# Swapping side chains on a minibinder for acylphosphatase

The target is an acylphosphatase from Clostridia, or possibly one domain of it.

Target sequence: MIRCLIIVEGRVQGVGFRYFAQSNAIKYALTGFARNLNNGMVEIQVQGLEENISKFLSIIKEGNRFIRVDDYSLKKIGLVEDENKFKVSY

The starting binder is a helical miniprotein of 66 residues: NAEEEIRRRFAKRLAEYVVYIFTEKPELSLAEQLRQIHFFYLDLMEYQRKELRELRRALREHHHHQ

Structure prediction before any mutation:
């Protein structure tokens, strides 16, 4: 189990990205959250098996017709206890 | 005016997404298609509200300083 902080830059706000991230996090049994930052980026924190986080990141980077990921940073951070959902603030 | 242009741009983006879902995701049930459109709409509206707030703030500050 690891937890990653991912900061995503691109066409990622107002294009359904947080829901896209949530759907894929659930698919790969990951917990955490996605939230919009004031600077136009999106913060994602995901916790789970490292292999599944890698698969999740690959899907997120591909995006879709509306989502374009131009760059990202990834940092391993401390685990969160008793987290059982991937949340999105609307 | 600038507010109308923001609203028009966001309405167009929503329309494009609806077309995409119905034409390129026919394998999804109607309920799931509508669910995906709904979540896209929520994300889009949050972003539109942010842009309108920033525009209104900038216009008030410009008017105040004139």
């Amino acid at each position: 189990m690891i937890r990653c902080l991912i900061i995503v830059e691109g066409r990622v706000q107002g294009v359904g990205f947080r829901y896209f991230a949530q759907s894929n996090a659930i698919k790969y049994a990951l917990t955490g959250f996605a939230r919009n930052l004031n600077n136009g980026m999106v913060e994602i924190q995901v916790q789970g098996l490292e292999e599944n986080i890698s698969k999740f990141l690959s899907i997120i980077k591909e995006g879709n017709r509306f989502i374009r990921v131009d760059d990202y940073s990834l940092k391993k951070i401390g685990l969160v206890e008793d987290e059982n959902k991937f949340k999105v603030s609307y | 005016n600038a507010e109308e242009e923001i609203r028009r741009r966001f309405a167009k983006r929503l329309a494009e997404y609806v077309v995409y879902i119905f034409t390129e995701k026919p394998e999804l049930s109607l309920a799931e298609q509508l669910r995906q459109i709904h979540f896209f709409y929520l994300d889009l509206m949050e972003y539109q509200r942010k842009e309108l707030r920033e525009l209104r703030r900038a216009l008030r500050e410009h008017h105040h300083h004139q």

The site on the target includes a loop, Q13 to G16, that leads into a helix bearing F17, R18 and Y19. Around these lie the strand residues N36 and L37 and the loop residues N38, N64, R65, F66, S89 and Y90. The binder meets this surface with helices 1 and 2.

Each mutant carries one swap and is compared with the template, the best design so far. All structures and binding effects here, however reasonable they look, are computed rather than measured.

## 1. D43->F

Problem. What does D43->F, in binder helix 2, do to the starting design?

Solution. Computed binding goes down. D43 hydrogen-bonds to the backbone of target G14, V15 and G16 and forms a salt bridge with target R18. Phenylalanine lies against the same loop and target Y19 but can make neither kind of bond. The binder shifts, gaining a salt bridge from its E32 to target K27 while its F40 leaves target V15 and F66. The new contacts apparently cannot repay the losses, and D43 stays.

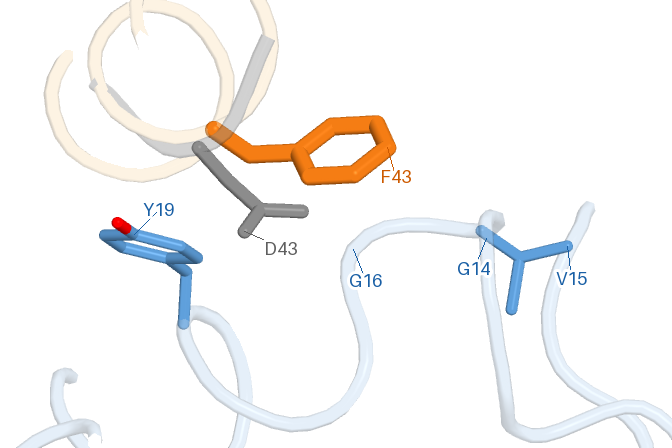
D43->F beside target G14, V15, G16 and Y19 (blue), with the old binder laid onto the new pose, the old side chain gray and the new one orange. Only one of the repeated predictions is pictured each time, with dashes for its possible hydrogen bonds; the description keeps to bonds found in a majority of the models.

## 2. E46->F

Problem. How does E46->F, one turn further along helix 2, fare?

Solution. This mutant is a poorer predicted binder and is set aside. E46 pairs with target R18 and rests against target Y90. Phenylalanine keeps only the Y90 contact, which suggests that the negative charge is the valuable feature here.

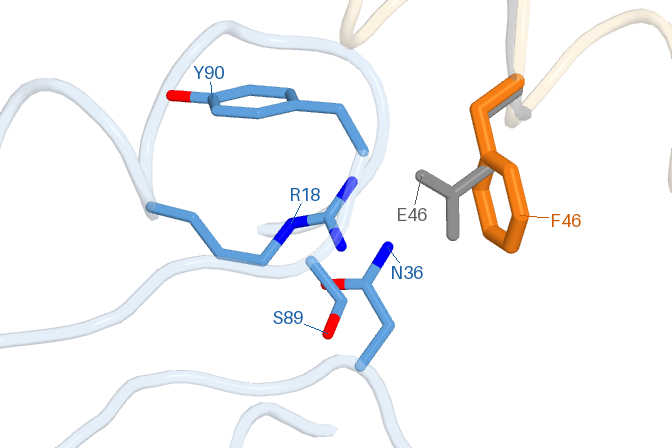
E46->F with target R18, N36, S89 and Y90.

## 3. Y17->R

Problem. Does Y17->R, in helix 1, help or hurt?

Solution. It lowers computed binding, so Y17 remains. The tyrosine sits against target F66. Arginine also reaches F66 and adds a hydrogen bond to the backbone of target V15, but binder F40 loses its own contact with F66. An intact cluster of aromatic rings may be worth more than the added bond.

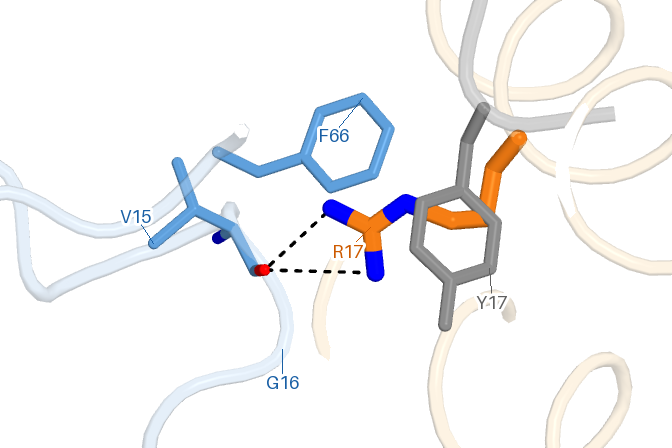
Y17->R near target V15, G16 and F66.

## 4. F39->H

Problem. What follows when F39->H puts a smaller, polar ring on helix 2?

Solution. Computed binding goes up, and the mutant becomes the template. F39 touches target Y19 and Y90, whereas histidine keeps only Y19. The gains appear nearby: binder D43 now meets target Y90 and hydrogen-bonds to the backbone of target F17, and binder E46 bonds to target N36. The smaller ring may let these acidic residues settle more closely into the site.

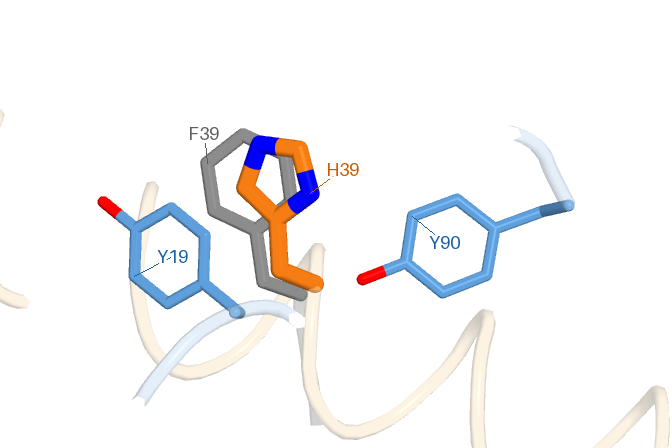
F39->H with target Y19 and Y90.

## 5. D43->L

Problem. How does the template respond to D43->L in helix 2?

Solution. The result is a far poorer predicted binder, and the swap is dropped. In the template, D43 bonds to the target backbone from G14 through F17 and pairs with target R18. Backbone NH groups at the start of a helix are natural partners for a carboxylate. Leucine has a similar shape but no charge or hydrogen-bond acceptor, which probably explains why this mutant cannot be placed reliably on the target.

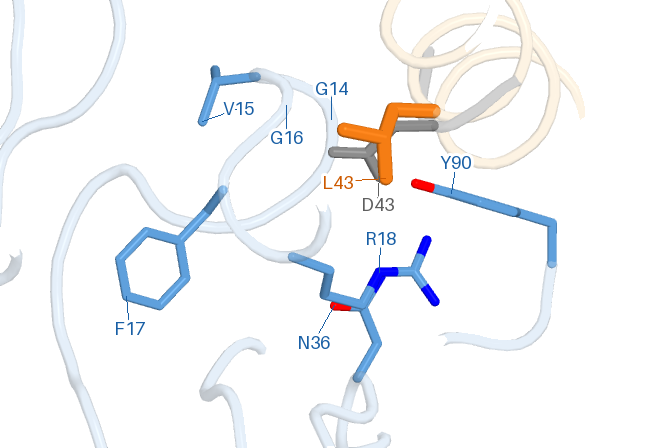
D43->L laid onto the template's pose, with target G14 to R18, N36 and Y90.

## 6. F40->W

Problem. What is the effect of enlarging a helix 2 ring through F40->W?

Solution. Computed binding falls steeply, so F40 is kept. Both rings lie against target V15, G16 and F66. With tryptophan, binder D43 loses its bond to the target F17 backbone, although binder R13 also moves away from the like-charged target R11. The larger ring may crowd the loop, but these modest changes do not explain so large a drop.

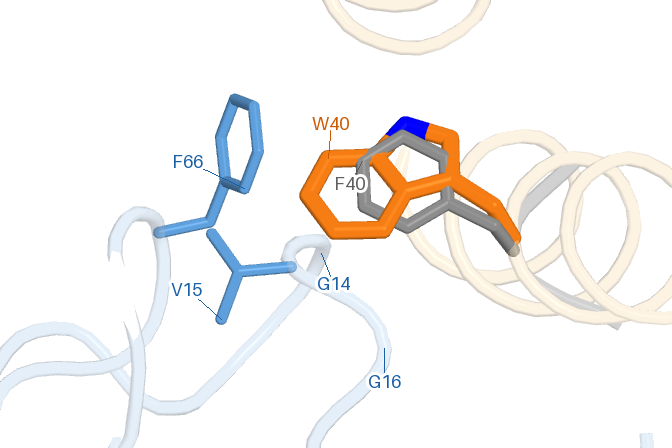
F40->W beside target G14, V15, G16 and F66.

## 7. R35->Q

Problem. What happens when R35->Q removes a positive charge from helix 2?

Solution. Predicted binding is essentially unchanged, and the template keeps R35. At this stage the arginine only grazes target Y19, as does glutamine, so there seems little to lose. Binder R13 again moves away from target R11, without evident benefit.

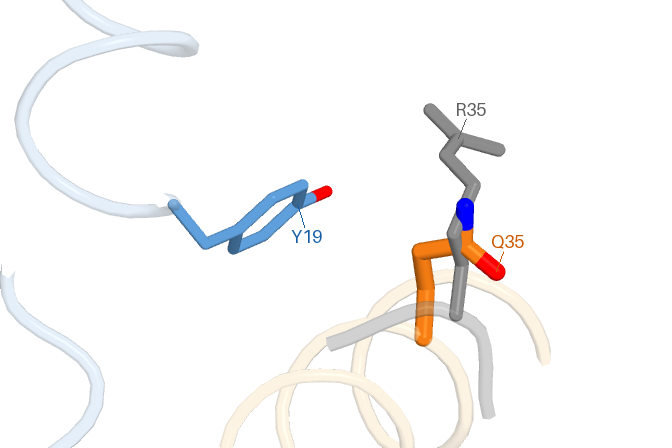
R35->Q next to target Y19.

## 8. D43->P

Problem. Where does D43->P, in helix 2, leave the design?

Solution. Computed binding goes down sharply, and the swap is discarded. No dependable bound arrangement emerges. Proline cannot reproduce the aspartate's bonds to the target loop or its salt bridge with target R18. It also tends to distort helices, which may add to the damage.

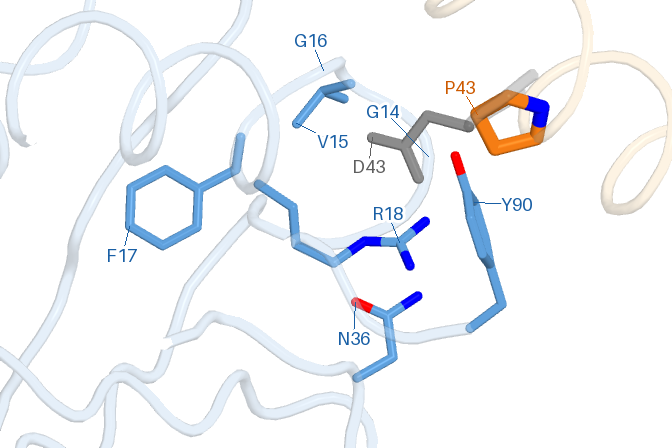
D43->P with target G14 to R18, N36 and Y90.

## 9. E46->K

Problem. What comes of reversing a charge on helix 2 with E46->K?

Solution. Lysine makes a much poorer predicted binder, so E46 stays. The glutamate pairs with target R18 and hydrogen-bonds to target N36, while the mutant's placement is too uncertain to assign contacts. A likely reading is that phenylalanine merely removes the attraction to R18, whereas lysine replaces it with repulsion.

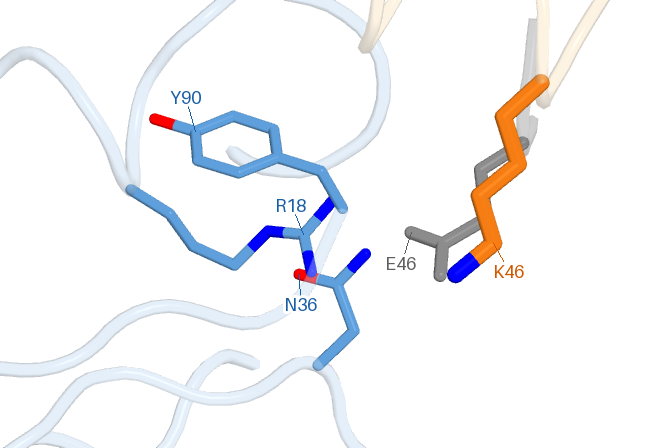
E46->K near target R18, N36 and Y90.

## 10. D43->T

Problem. How does a small hydroxyl-bearing residue perform in helix 2, in D43->T?

Solution. Computed binding drops far below that of the template, which retains D43. No trustworthy complex is predicted. Threonine can form hydrogen bonds, but its neutral hydroxyl seems a poor substitute for a carboxylate that engages the target's loop backbone and R18 together.

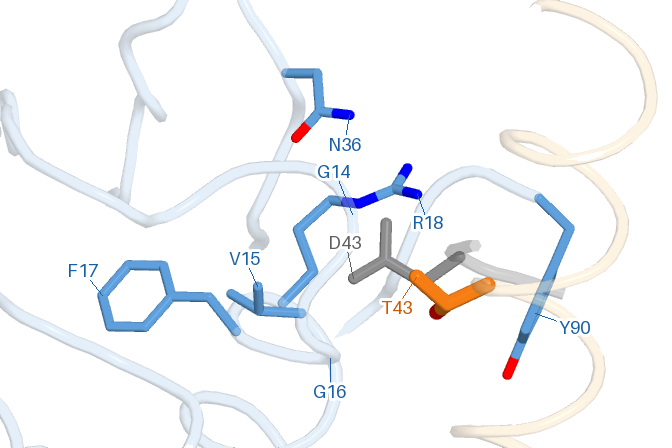
D43->T alongside target G14 to R18, N36 and Y90.

## 11. E16->R

Problem. What does the charge reversal E16->R do in helix 1?

Solution. It gives a poorer predicted binder and is not adopted. Either side chain touches target F66, but with arginine, binder F40 loses contact with target G16. An extra positive charge may be unwelcome at an arginine-rich site, though the contacts show no direct repulsion.

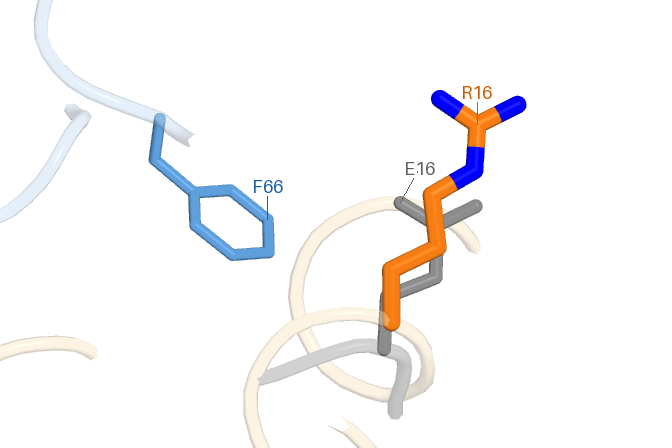
E16->R beside target F66.

## 12. Y47->T

Problem. How does Y47->T, in helix 2, compare with the template?

Solution. Computed binding holds about level, and Y47 stays. The tyrosine lies over target Q13 and G14, whereas threonine hydrogen-bonds to the G14 backbone. Elsewhere, binder F40 leaves target G16, and binder R13 moves away from target R11. The gains and losses appear to cancel.

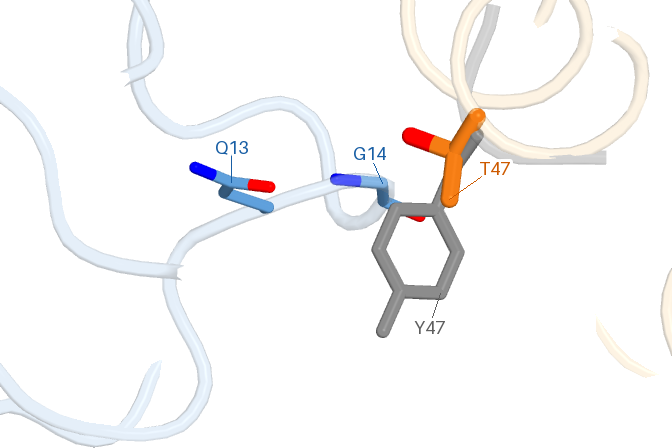
Y47->T with target Q13 and G14.

## 13. Q36->S

Problem. What results from shortening a helix 2 side chain with Q36->S?

Solution. The mutant is a better predicted binder and becomes the template, carrying S36 along with H39. Glutamine and serine both merely brush target Y19, so the contacts do not explain the gain. A shorter side chain may simply be easier to accommodate beside that ring.

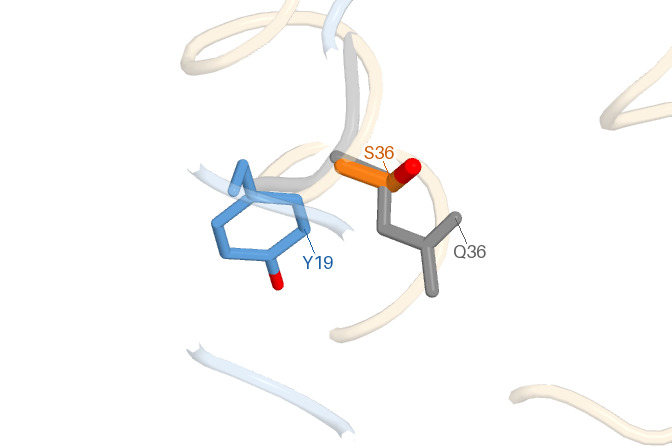
Q36->S near target Y19.

## 14. Y47->S

Problem. What does Y47->S, in helix 2, do to this template?

Solution. There is no appreciable change in computed binding, and the swap is not carried forward. Like threonine, serine trades the ring's contacts with target Q13 and G14 for a hydrogen bond to the G14 backbone. This part of the loop seems equally well served by either interaction.

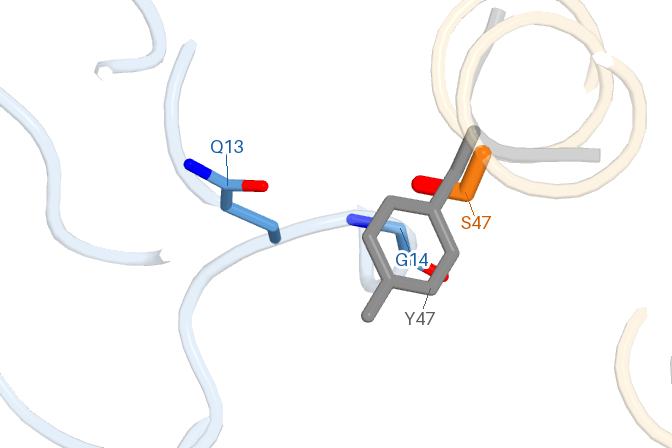
Y47->S beside target Q13 and G14.

## 15. Y20->K

Problem. How does the design fare with Y20->K in helix 1?

Solution. It is a far poorer predicted binder, so Y20 is retained. Both residues contact target F66, leaving the size of the loss unexplained. A flexible lysine plausibly covers that ring less well than tyrosine does, and it brings positive charge into the neighborhood of target R65.

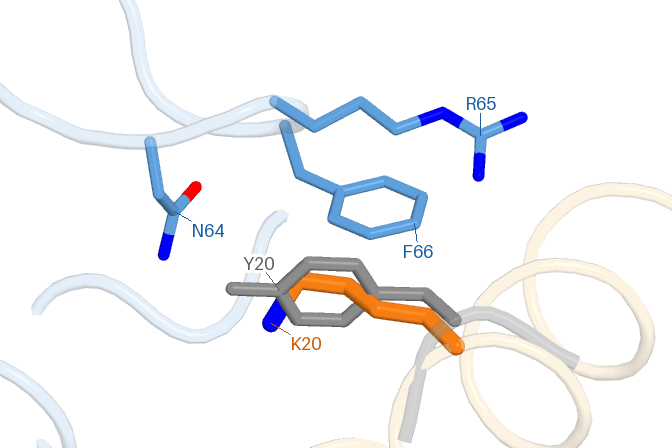
Y20->K with target N64, R65 and F66.

## 16. L14->F

Problem. What is the effect of a larger hydrophobic residue in helix 1, through L14->F?

Solution. Computed binding rises, and F14 joins S36 and H39 in the template. Neither leucine nor phenylalanine makes lasting contact with the target, and binder D43 even loses its bond to the target F17 backbone. The contacts therefore offer no explanation, though better packing within the binder is one possibility.

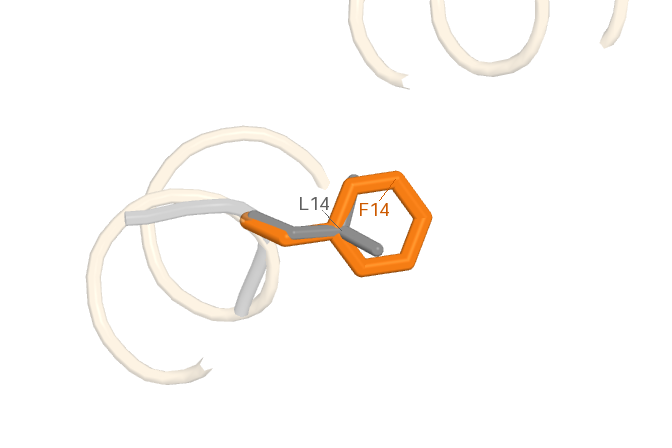
L14->F, with no target residue close enough to be drawn.

## 17. F40->T

Problem. What happens when F40->T puts a small polar residue in helix 2?

Solution. Computed binding goes down a long way, and F40 stays. The ring fits against target V15, G16 and F66, while threonine scarcely reaches G16. Binder S36 now meets target Y19, and binder D43 exchanges a backbone bond to target G14 for one to V15. Lost hydrophobic packing is the likely cost. Taken with the tryptophan mutant, this suggests a space sized for phenylalanine.

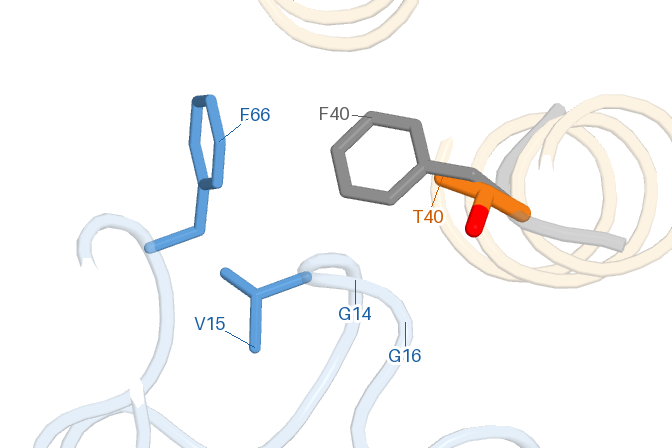
F40->T near target G14, V15, G16 and F66.

## 18. K50->Y

Problem. Does K50->Y, further along helix 2, make a difference?

Solution. Yes, it yields a poorer predicted binder, and K50 is kept. The lysine lightly touches target Q13, L37 and N38, whereas tyrosine finds no stable partner. Those peripheral contacts may contribute, but they are too faint to explain the result firmly.

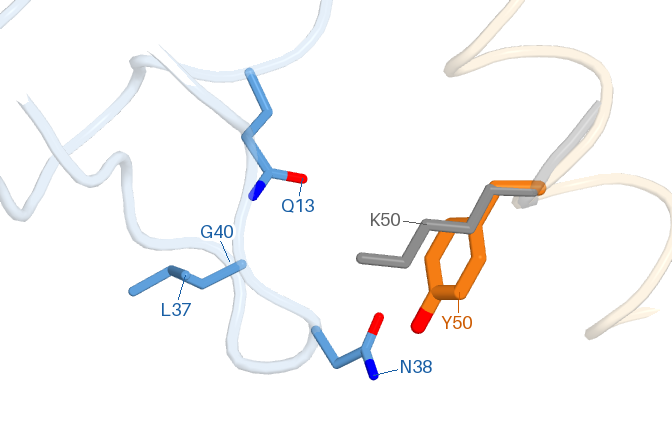
K50->Y with target Q13, L37, N38 and G40.

## The resulting design

The best design combines L14->F, Q36->S and F39->H. It is a far better predicted binder than the start, and its interface is modelled with confidence.

Final sequence: NAEEEIRRRFAKRFAEYVVYIFTEKPELSLAEQLRSIHHFYLDLMEYQRKELRELRRALREHHHHQ

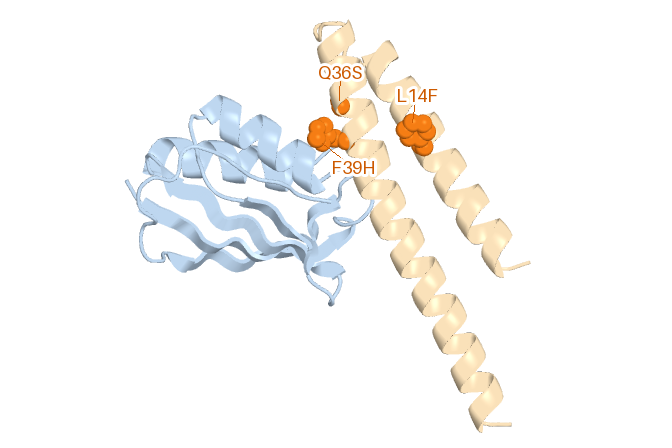
The whole final complex, with the target pale blue, the binder pale orange and the side chains that differ from the start as orange spheres.

## What this target wants from a binder

The predictions favor acidic residues on helix 2. Binder D43 bonds to the backbone of the target's G14 to G16 loop, and both D43 and E46 pair with target R18. They also favor aromatic rings around target F66: tyrosines at binder positions 17 and 20, and phenylalanine at 40.

Near target Y19, the modelled preference is for smaller side chains, histidine at binder position 39 and serine at 36. Phenylalanine is favored at 14 despite having no steady target contact. Position 35 tolerates glutamine, and 47 tolerates serine or threonine.

The predictions argue against removing the carboxylate at binder position 43 or 46, making position 40 larger or smaller, introducing positive charge at 16, 17, 20 or 46, and replacing K50 with tyrosine.